An exposed β-strand poses a double chemical problem for a binder: its backbone needs hydrogen-bond partners in the right register, while the side chains around it need a complementary surface. The target here, endonuclease MutS2 from ecological metagenomes (possibly a single domain of it), presents such a strand beside helices bearing both nonpolar and charged groups.

Target sequence: MRGQTLDEAIMATDKFLDDAFIAQLNKVWVIHGKGTGVLRAGVRDYLKSHPQVKSYTFAPFNEGGDGVTVVELK

The starting design, a 92-residue minibinder: SLPPEVVRRLFRALKERVEREARSKEDIFEIVDEFIDKVVREYGPDHDFTILRGQSPAGNVPLVRIGENGRPIAQLRINGKTFKATLILFPQ

Co-folded model of the target and the binder:
């Protein structure tokens, strides 16, 4: 069993944000299955530099999840 | 890794529930939130996946996707006005 790397998490998020922007979505929730702060922190740093991202916030989700990143697109 | 066939079954059930039960955007939000919560609770501790949910302006919930290792497995696009939902199952 192999865990999702930070690079893979960023790639999945980036692809989805591109798809979301093309589909004219303005709000996206990103939820990871594994409870590690490293993936959450790494995705947050990536979002800081993303040209289509207007803002983002973090929210708790539930037990068993690592929280939710809520992204607003331009 | 999360078994793709499990994800496909979950998404088929989500589509059916949305089309059968939703009568408002709020219903869609509740149904999708319950689906996400169930997936995270049942599979999150042991599996490495990403759930992506998106919506358009006006508060529609147009898209829910589950993927793993940078690749999508399944997606549901929901029309917040008609409550019809389109299921996409991605090849592995």
């Amino acid at each position: 069993m192999r865990g999702q790397t930070l690079d893979e998490a960023i790639m999945a998020t980036d692809k989805f944000l591109d798809d979301a922007f093309i589909a004219q979505l303005n709000k996206v929730w990103v939820i990871h299955g594994k409870g590690t702060g490293v993936l959450r922190a790494g995705v947050r740093d990536y979002l800081k530099s993303h040209p289509q991202v207007k803002s983002y916030t973090f929210a708790p989700f539930n037990e068993g999840g690592d929280g939710v990143t809520v992204v607003e697109l331009k | 890794s999360l078994p793709p066939e499990v994800v496909r079954r979950l998404f088929r059930a989500l589509k059916e529930r949305v089309e059968r039960e939703a009568r408002s955007k709020e219903d869609i939000f509740e149904i999708v939130d319950e689906f996400i919560d169930k997936v995270v609770r049942e599979y999150g501790p042991d599996h490495d996946f990403t759930i992506l949910r998106g919506q358009s302006p006006a508060g529609n919930v147009p898209l829910v996707r589950i993927g793993e290792n940078g690749r999508p497995i399944a997606q549901l696009r929901i029309n917040g006005k008609t409550f019809k939902a389109t299921l996409i199952l991605f090849p592995q």

Every structure and binding outcome here is a computer prediction, and none is measured. At the start, the binder's first strand pairs with the target through backbone hydrogen bonds, from Ile51 to target Ile31, Arg53 to target Trp29, and Gln55 to target Asn26 and Lys27. Binder Leu52, Leu63 and Arg65 gather around target Phe16. All mutations are in the binder, and each mutant is built on the running best, initially the starting design.

The first mutant changes serine 56 to leucine, and modeling suggests far poorer binding. Ser56 sits in a loop that grazes target Gln24, Leu25 and Asn26. With leucine there, the binder cannot be placed reliably on the target. A bulky, branched side chain may not fit this loop, though there are no new contacts to check that against. The starting design stays.

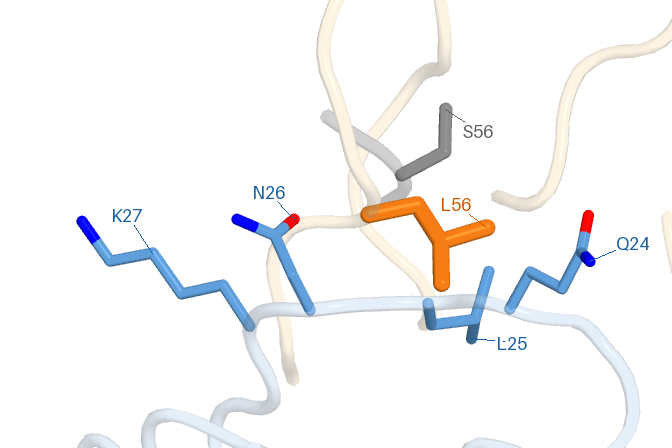
Serine 56 to leucine, laid onto the earlier pose near target Gln24, Leu25, Asn26 and Lys27, with the old side chain gray, the new one orange and target residues blue. Dashes in these pictures mark polar contacts in a single prediction; only those that persist from model to model count as bonds in the text.

The mutant combining threonine 50 to isoleucine, valine 61 to arginine and glycine 67 to isoleucine shows improved predicted binding. On the first strand, Thr50 only skims the target, whereas Ile50 rests against target Leu39. Positions 61 and 67 previously have no stable contact; now loop residue Arg61 hydrogen-bonds to the backbone of target Ala23, and Ile67 on the second strand meets target Ala12. The pose shifts, bringing binder Phe29 onto target Trp29 and Leu52 onto target Thr13, while Ile36 leaves target Phe61. Added nonpolar burial plausibly helps, but no mutation can be credited alone. All three carry forward.

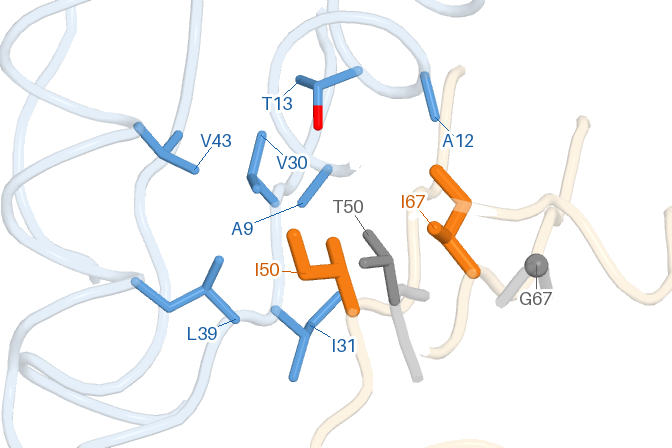
Threonine 50 to isoleucine and glycine 67 to isoleucine, with target Ala9, Ala12, Val30 and Leu39.

With serine 56 to glycine, the binder is predicted to engage the target more strongly than the running best does. Glycine brushes the same target residues as serine, but farther along the interface binder Phe49 regains the packing and backbone hydrogen bond with target Gly33 seen in the starting design. Glycine's wider range of backbone angles may let the strand settle. This becomes the running best.

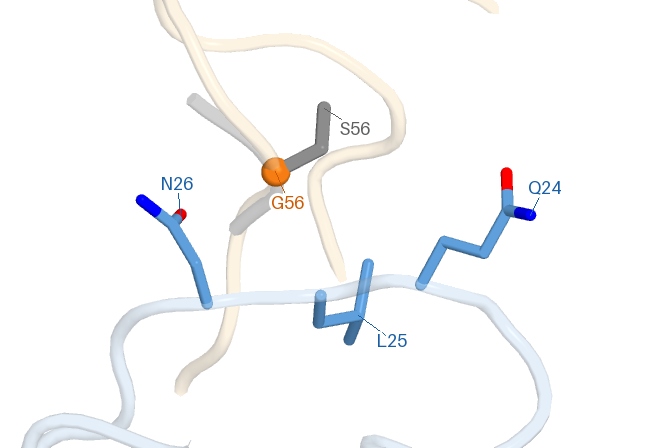
Serine 56 to glycine beside target Gln24, Leu25 and Asn26.

Modeled next are phenylalanine 49 to methionine, isoleucine 51 to valine and glutamine 55 to methionine, which together appear to leave binding about the same. Val51 and Met55 keep the strand's hydrogen bonds and still lie against target Ile31 and Trp29, respectively. Met49 loses the hold on target Gly33, binder Phe29 leaves target Trp29, and Ile50 leaves target His32. The preserved pairing may be why these losses cost so little. The mutant is not kept.

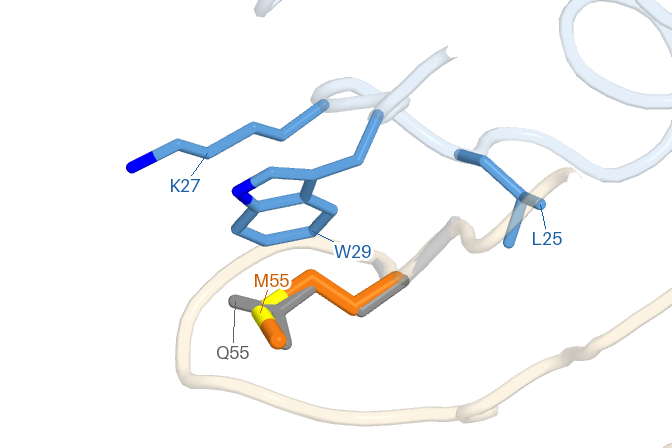
Glutamine 55 to methionine, with target Leu25, Lys27 and Trp29.

Predicted binding after glutamine 55 to glycine is sharply reduced. The backbone bonds to target Asn26 and Lys27 survive, but no side chain remains to lean on target Trp29. Binder Phe29 also loses that ring, and Phe49 and Leu63 lose their packing with target Gly33 and Leu25. Since methionine is tolerated, the likely need is for a side chain that covers the indole and steadies the strand, which glycine does poorly. Gln55 stays.

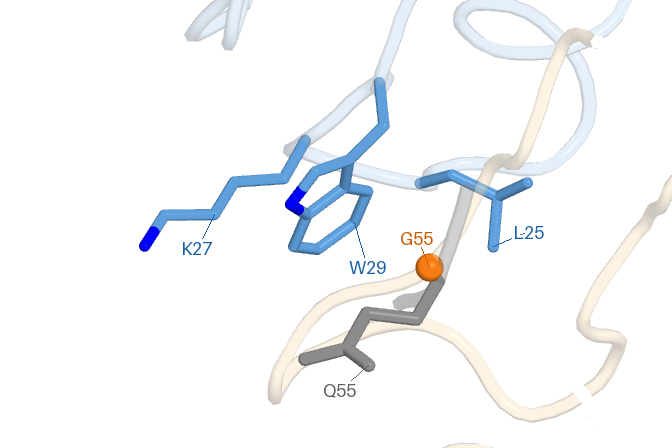
Glutamine 55 to glycine, with target Leu25, Lys27 and Trp29.

Evaluating leucine 89 to valine suggests essentially unchanged computed binding. Neither residue at this fourth-strand position makes a lasting contact with the target, and the running best stands.

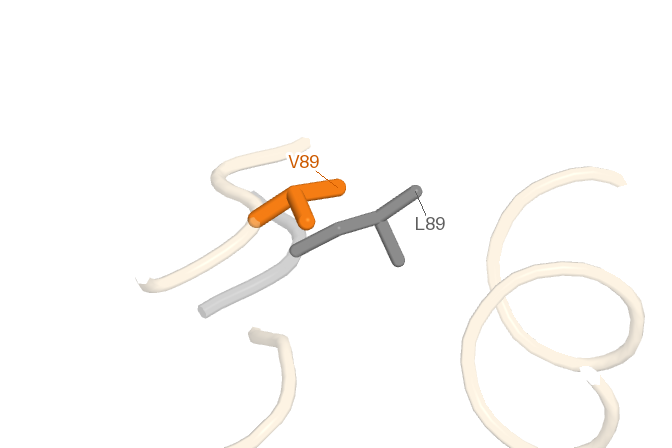
Leucine 89 to valine, with no target residue close enough to draw.

The mutant carrying proline 3 to asparagine, glycine 54 to alanine and glycine 56 back to serine shows better predicted binding. Position 3 stays out of contact, and position 56 keeps its glancing contacts. The visible change is on the first strand, where Gly54 hardly reaches the target but Ala54 sets a methyl group against target Phe16 and Leu25. Filling a small hydrophobic gap is a reasonable explanation, although this mutant does not isolate it. All three mutations enter the running best.

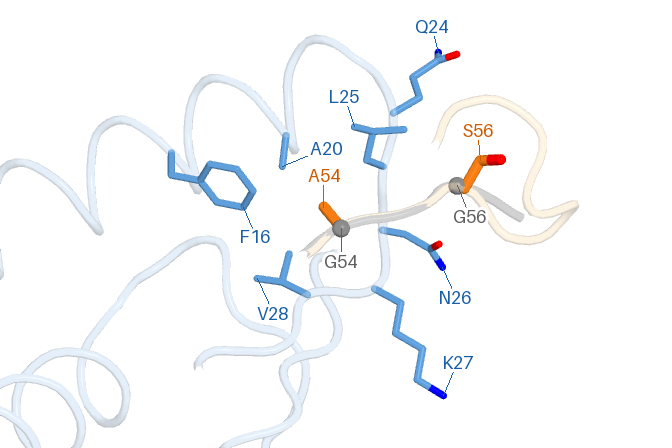
Glycine 54 to alanine and glycine 56 to serine, with target Phe16, Leu25, Asn26 and Val28.

With aspartate 37 to tyrosine, phenylalanine 49 to serine and arginine 53 to leucine, the binder is expected to engage the target far less strongly than the running best. Position 37 has no persistent contact before or after, and Leu53 retains arginine's backbone bond and packing with target Trp29. Ser49, however, lets go of target Gly33, and binder Gly44 loses its backbone bond to target Lys34. Loosening along this target loop may contribute, but the Met49 mutant also gives up Gly33 at little cost, so that loss alone is an incomplete explanation. The mutant is dropped.

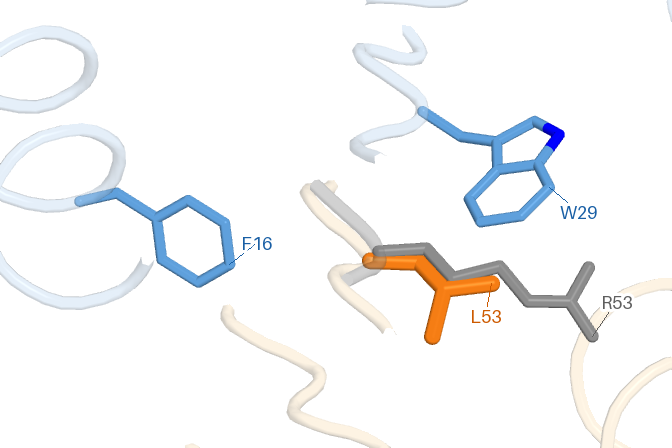
Arginine 53 to leucine, with target Phe16 and Trp29.

Here the modeled mutation is aspartate 46 to glutamate, and it appears to leave binding unaffected. This second-helix position keeps its negative charge and still forms no regular contact with the target. Asp46 is retained.

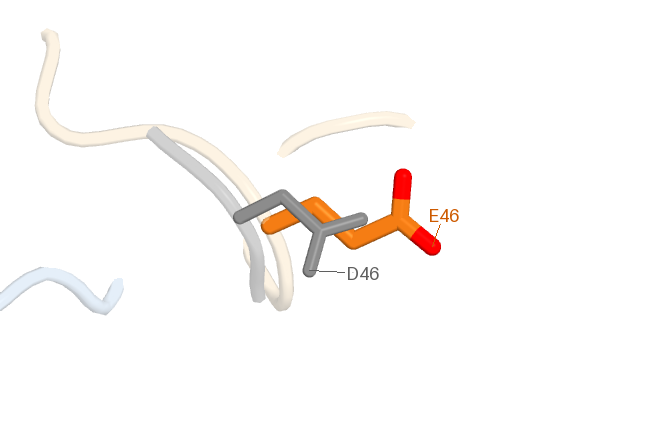
Aspartate 46 to glutamate, with no target residue near enough to show.

Computed binding after isoleucine 50 to valine, proline 57 to glycine and arginine 61 to lysine is reduced. The shorter Val50 reaches target Leu39 but no longer His32. Gly57 trades proline's packing against target Asn26 for a backbone hydrogen bond, while Lys61 reproduces arginine's contacts with target Ala23 and Leu25. Binder Phe49 also stops resting on target Gly33. Thinner packing and a looser loop could each be responsible, and none of the mutations is kept.

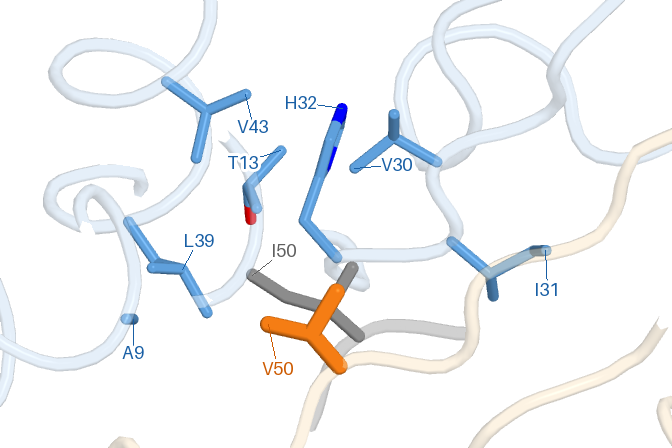
Isoleucine 50 to valine, with target Val30, His32, Leu39 and Val43.

Modeling proline 45 to tryptophan, leucine 52 to serine and alanine 54 to glutamate suggests much poorer binding. In the running best, Pro45 just grazes target Lys34, Leu52 nestles among target Thr13, Phe16 and Val30, and Ala54 meets target Phe16 and Leu25. The mutant yields no trustworthy arrangement of the complex. Burying a hydroxyl and a carboxylate on this largely nonpolar patch is probably costly, though the tryptophan may contribute too. The running best is unchanged.

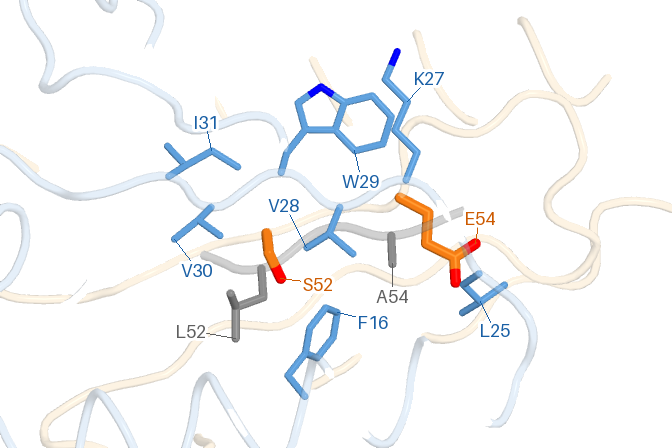
Alanine 54 to glutamate and leucine 52 to serine, laid onto the earlier pose with target Phe16, Leu25, Val28 and Val30.

The valine 18 to isoleucine mutant shows about the same predicted binding. The extra carbon sits in the first helix, where neither residue holds a contact with the target, and it is not carried forward.

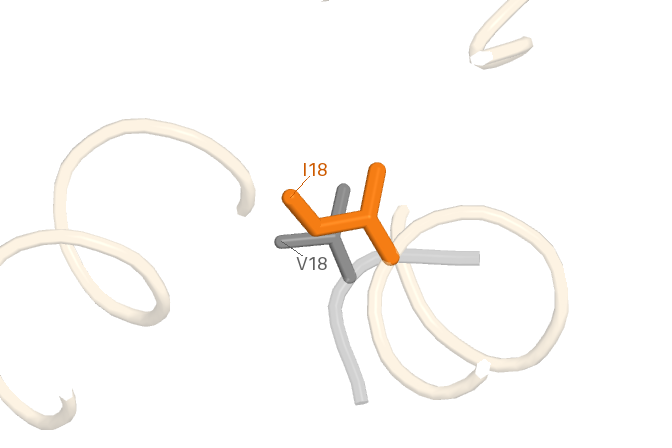
Valine 18 to isoleucine, with no target residue within drawing range.

With proline 45 to glutamine, phenylalanine 49 to glutamate and alanine 54 to leucine, the binder is predicted to engage the target far more weakly than the running best. No dependable pose emerges to show what becomes of Phe49's contacts with target Gly33 or Ala54's with target Phe16 and Leu25. Leucine suits the polarity of that patch but may overfill a space that accepts a methyl group. Its effect cannot be separated from those of the other mutations, and all are discarded.

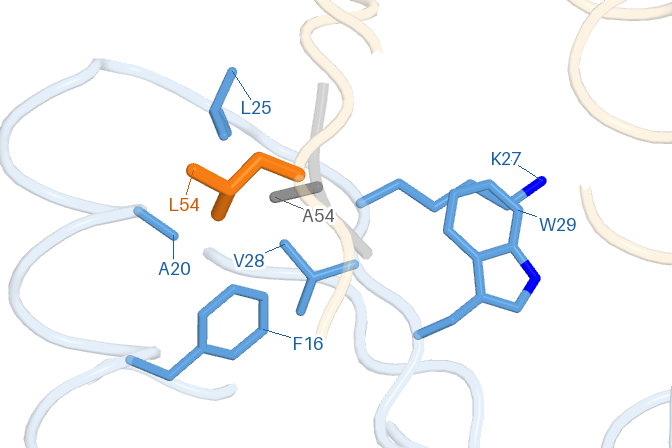
Alanine 54 to leucine, with target Phe16, Ala20, Leu25 and Val28.

The next case modeled is leucine 63 to lysine, which appears to make little difference to binding. Like leucine, Lys63 lies against target Phe16 and Leu25, presumably through the nonpolar stretch of its side chain. Nearby on the second strand, Arg65 loses its salt bridge to target Asp19, suggesting that this ion pair is dispensable here. Leu63 stays.

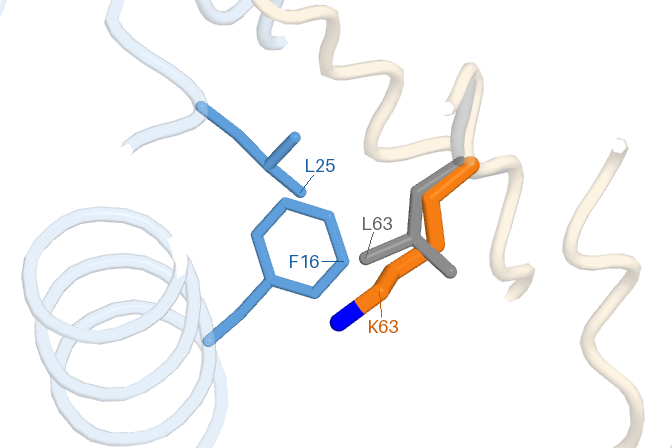
Leucine 63 to lysine beside target Phe16 and Leu25.

Predicted binding after proline 45 to valine, glutamine 55 to asparagine and leucine 63 to alanine is roughly unchanged. Asn55 preserves glutamine's backbone bonds and its contact with target Trp29, while Ala63 leaves target Phe16 and scarcely reaches Leu25. Val45 gains packing against target Ile31 and His32, as does Ile50 against target Ala9. Meanwhile, binder Phe29 parts from target Trp29, and the backbone bonds to target Gly33 and Lys34 disappear. Gains and losses may cancel, and the running best stands.

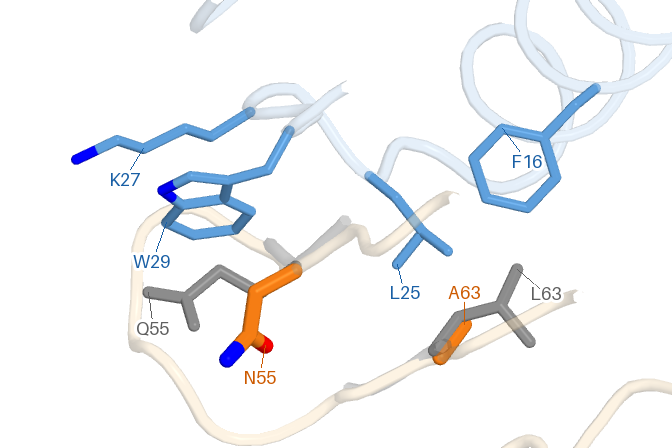
Glutamine 55 to asparagine and leucine 63 to alanine, with target Phe16, Leu25, Lys27 and Trp29.

Computation for isoleucine 51 to threonine, leucine 52 to isoleucine and asparagine 69 to aspartate suggests far poorer binding. Thr51 maintains the bond and packing with target Ile31, and position 69 remains at the fringe of target Thr5 and Glu8. Ile52 keeps target Phe16 but loses Thr13 and Val30, and binder Gly44 and Phe49 release target Lys34 and Gly33. Branching closer to the backbone may spoil the fit at 52, although a more polar residue at 51 or a new negative charge near target Glu8 could also matter. The mutant is set aside.

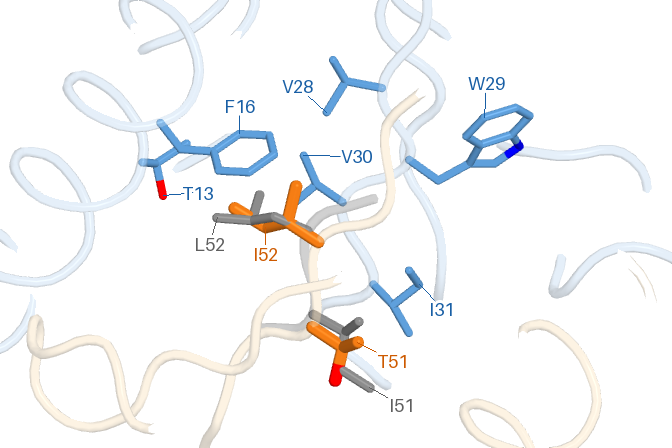
Leucine 52 to isoleucine and isoleucine 51 to threonine, with target Thr13, Phe16, Val30 and Ile31.

The alanine 54 to glycine mutant is expected to engage the target less strongly than the running best. Without the methyl group, packing against target Phe16 and Leu25 fades to a light touch, and binder Arg61 also slips off target Leu25. This single reversal isolates the alanine's contribution and supports the inference that it fills a small gap. Ala54 stays.

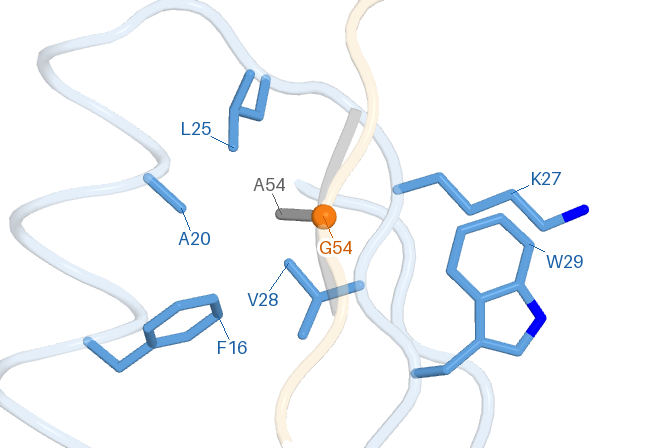
Alanine 54 to glycine, with target Phe16, Ala20, Leu25 and Val28.

The best design overall is the seventh mutant, which has a confidently modeled interface and far better predicted binding than the start. Its net mutations are proline 3 to asparagine, threonine 50 to isoleucine, glycine 54 to alanine, valine 61 to arginine and glycine 67 to isoleucine.

Final sequence: SLNPEVVRRLFRALKERVEREARSKEDIFEIVDEFIDKVVREYGPDHDFIILRAQSPAGNRPLVRIIENGRPIAQLRINGKTFKATLILFPQ

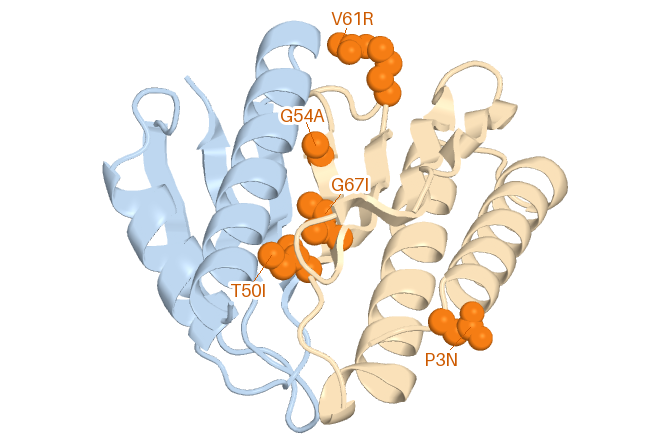
The whole final complex, with the target pale blue, the binder pale orange and the side chains that differ from the start as orange spheres.

The predictions favor a binder that pairs its backbone with the target strand through positions 51, 53 and 55, and continues along target Gly33 and Lys34 through Phe49 and Gly44. Between the strand's pairing residues, they favor closely fitted nonpolar side chains: isoleucine at 50 for target His32 and Leu39, leucine at 52 for target Thr13, Phe16 and Val30, and alanine at 54 for target Phe16 and Leu25. Of these, only the alanine is tested alone. Position 55 appears to need a side chain against target Trp29, with glutamine, methionine and asparagine all serving. Binder Arg61 and Ile67 extend the interface to target Ala23 and Ala12, while position 63 is comparatively forgiving.

The clearest things to avoid are glycine at 54 or 55 and leucine at 56, where small residues fit. On the weaker evidence of combined mutations, the predictions also disfavor a large or charged residue at 54, serine or isoleucine at 52, and serine or glutamate at 49.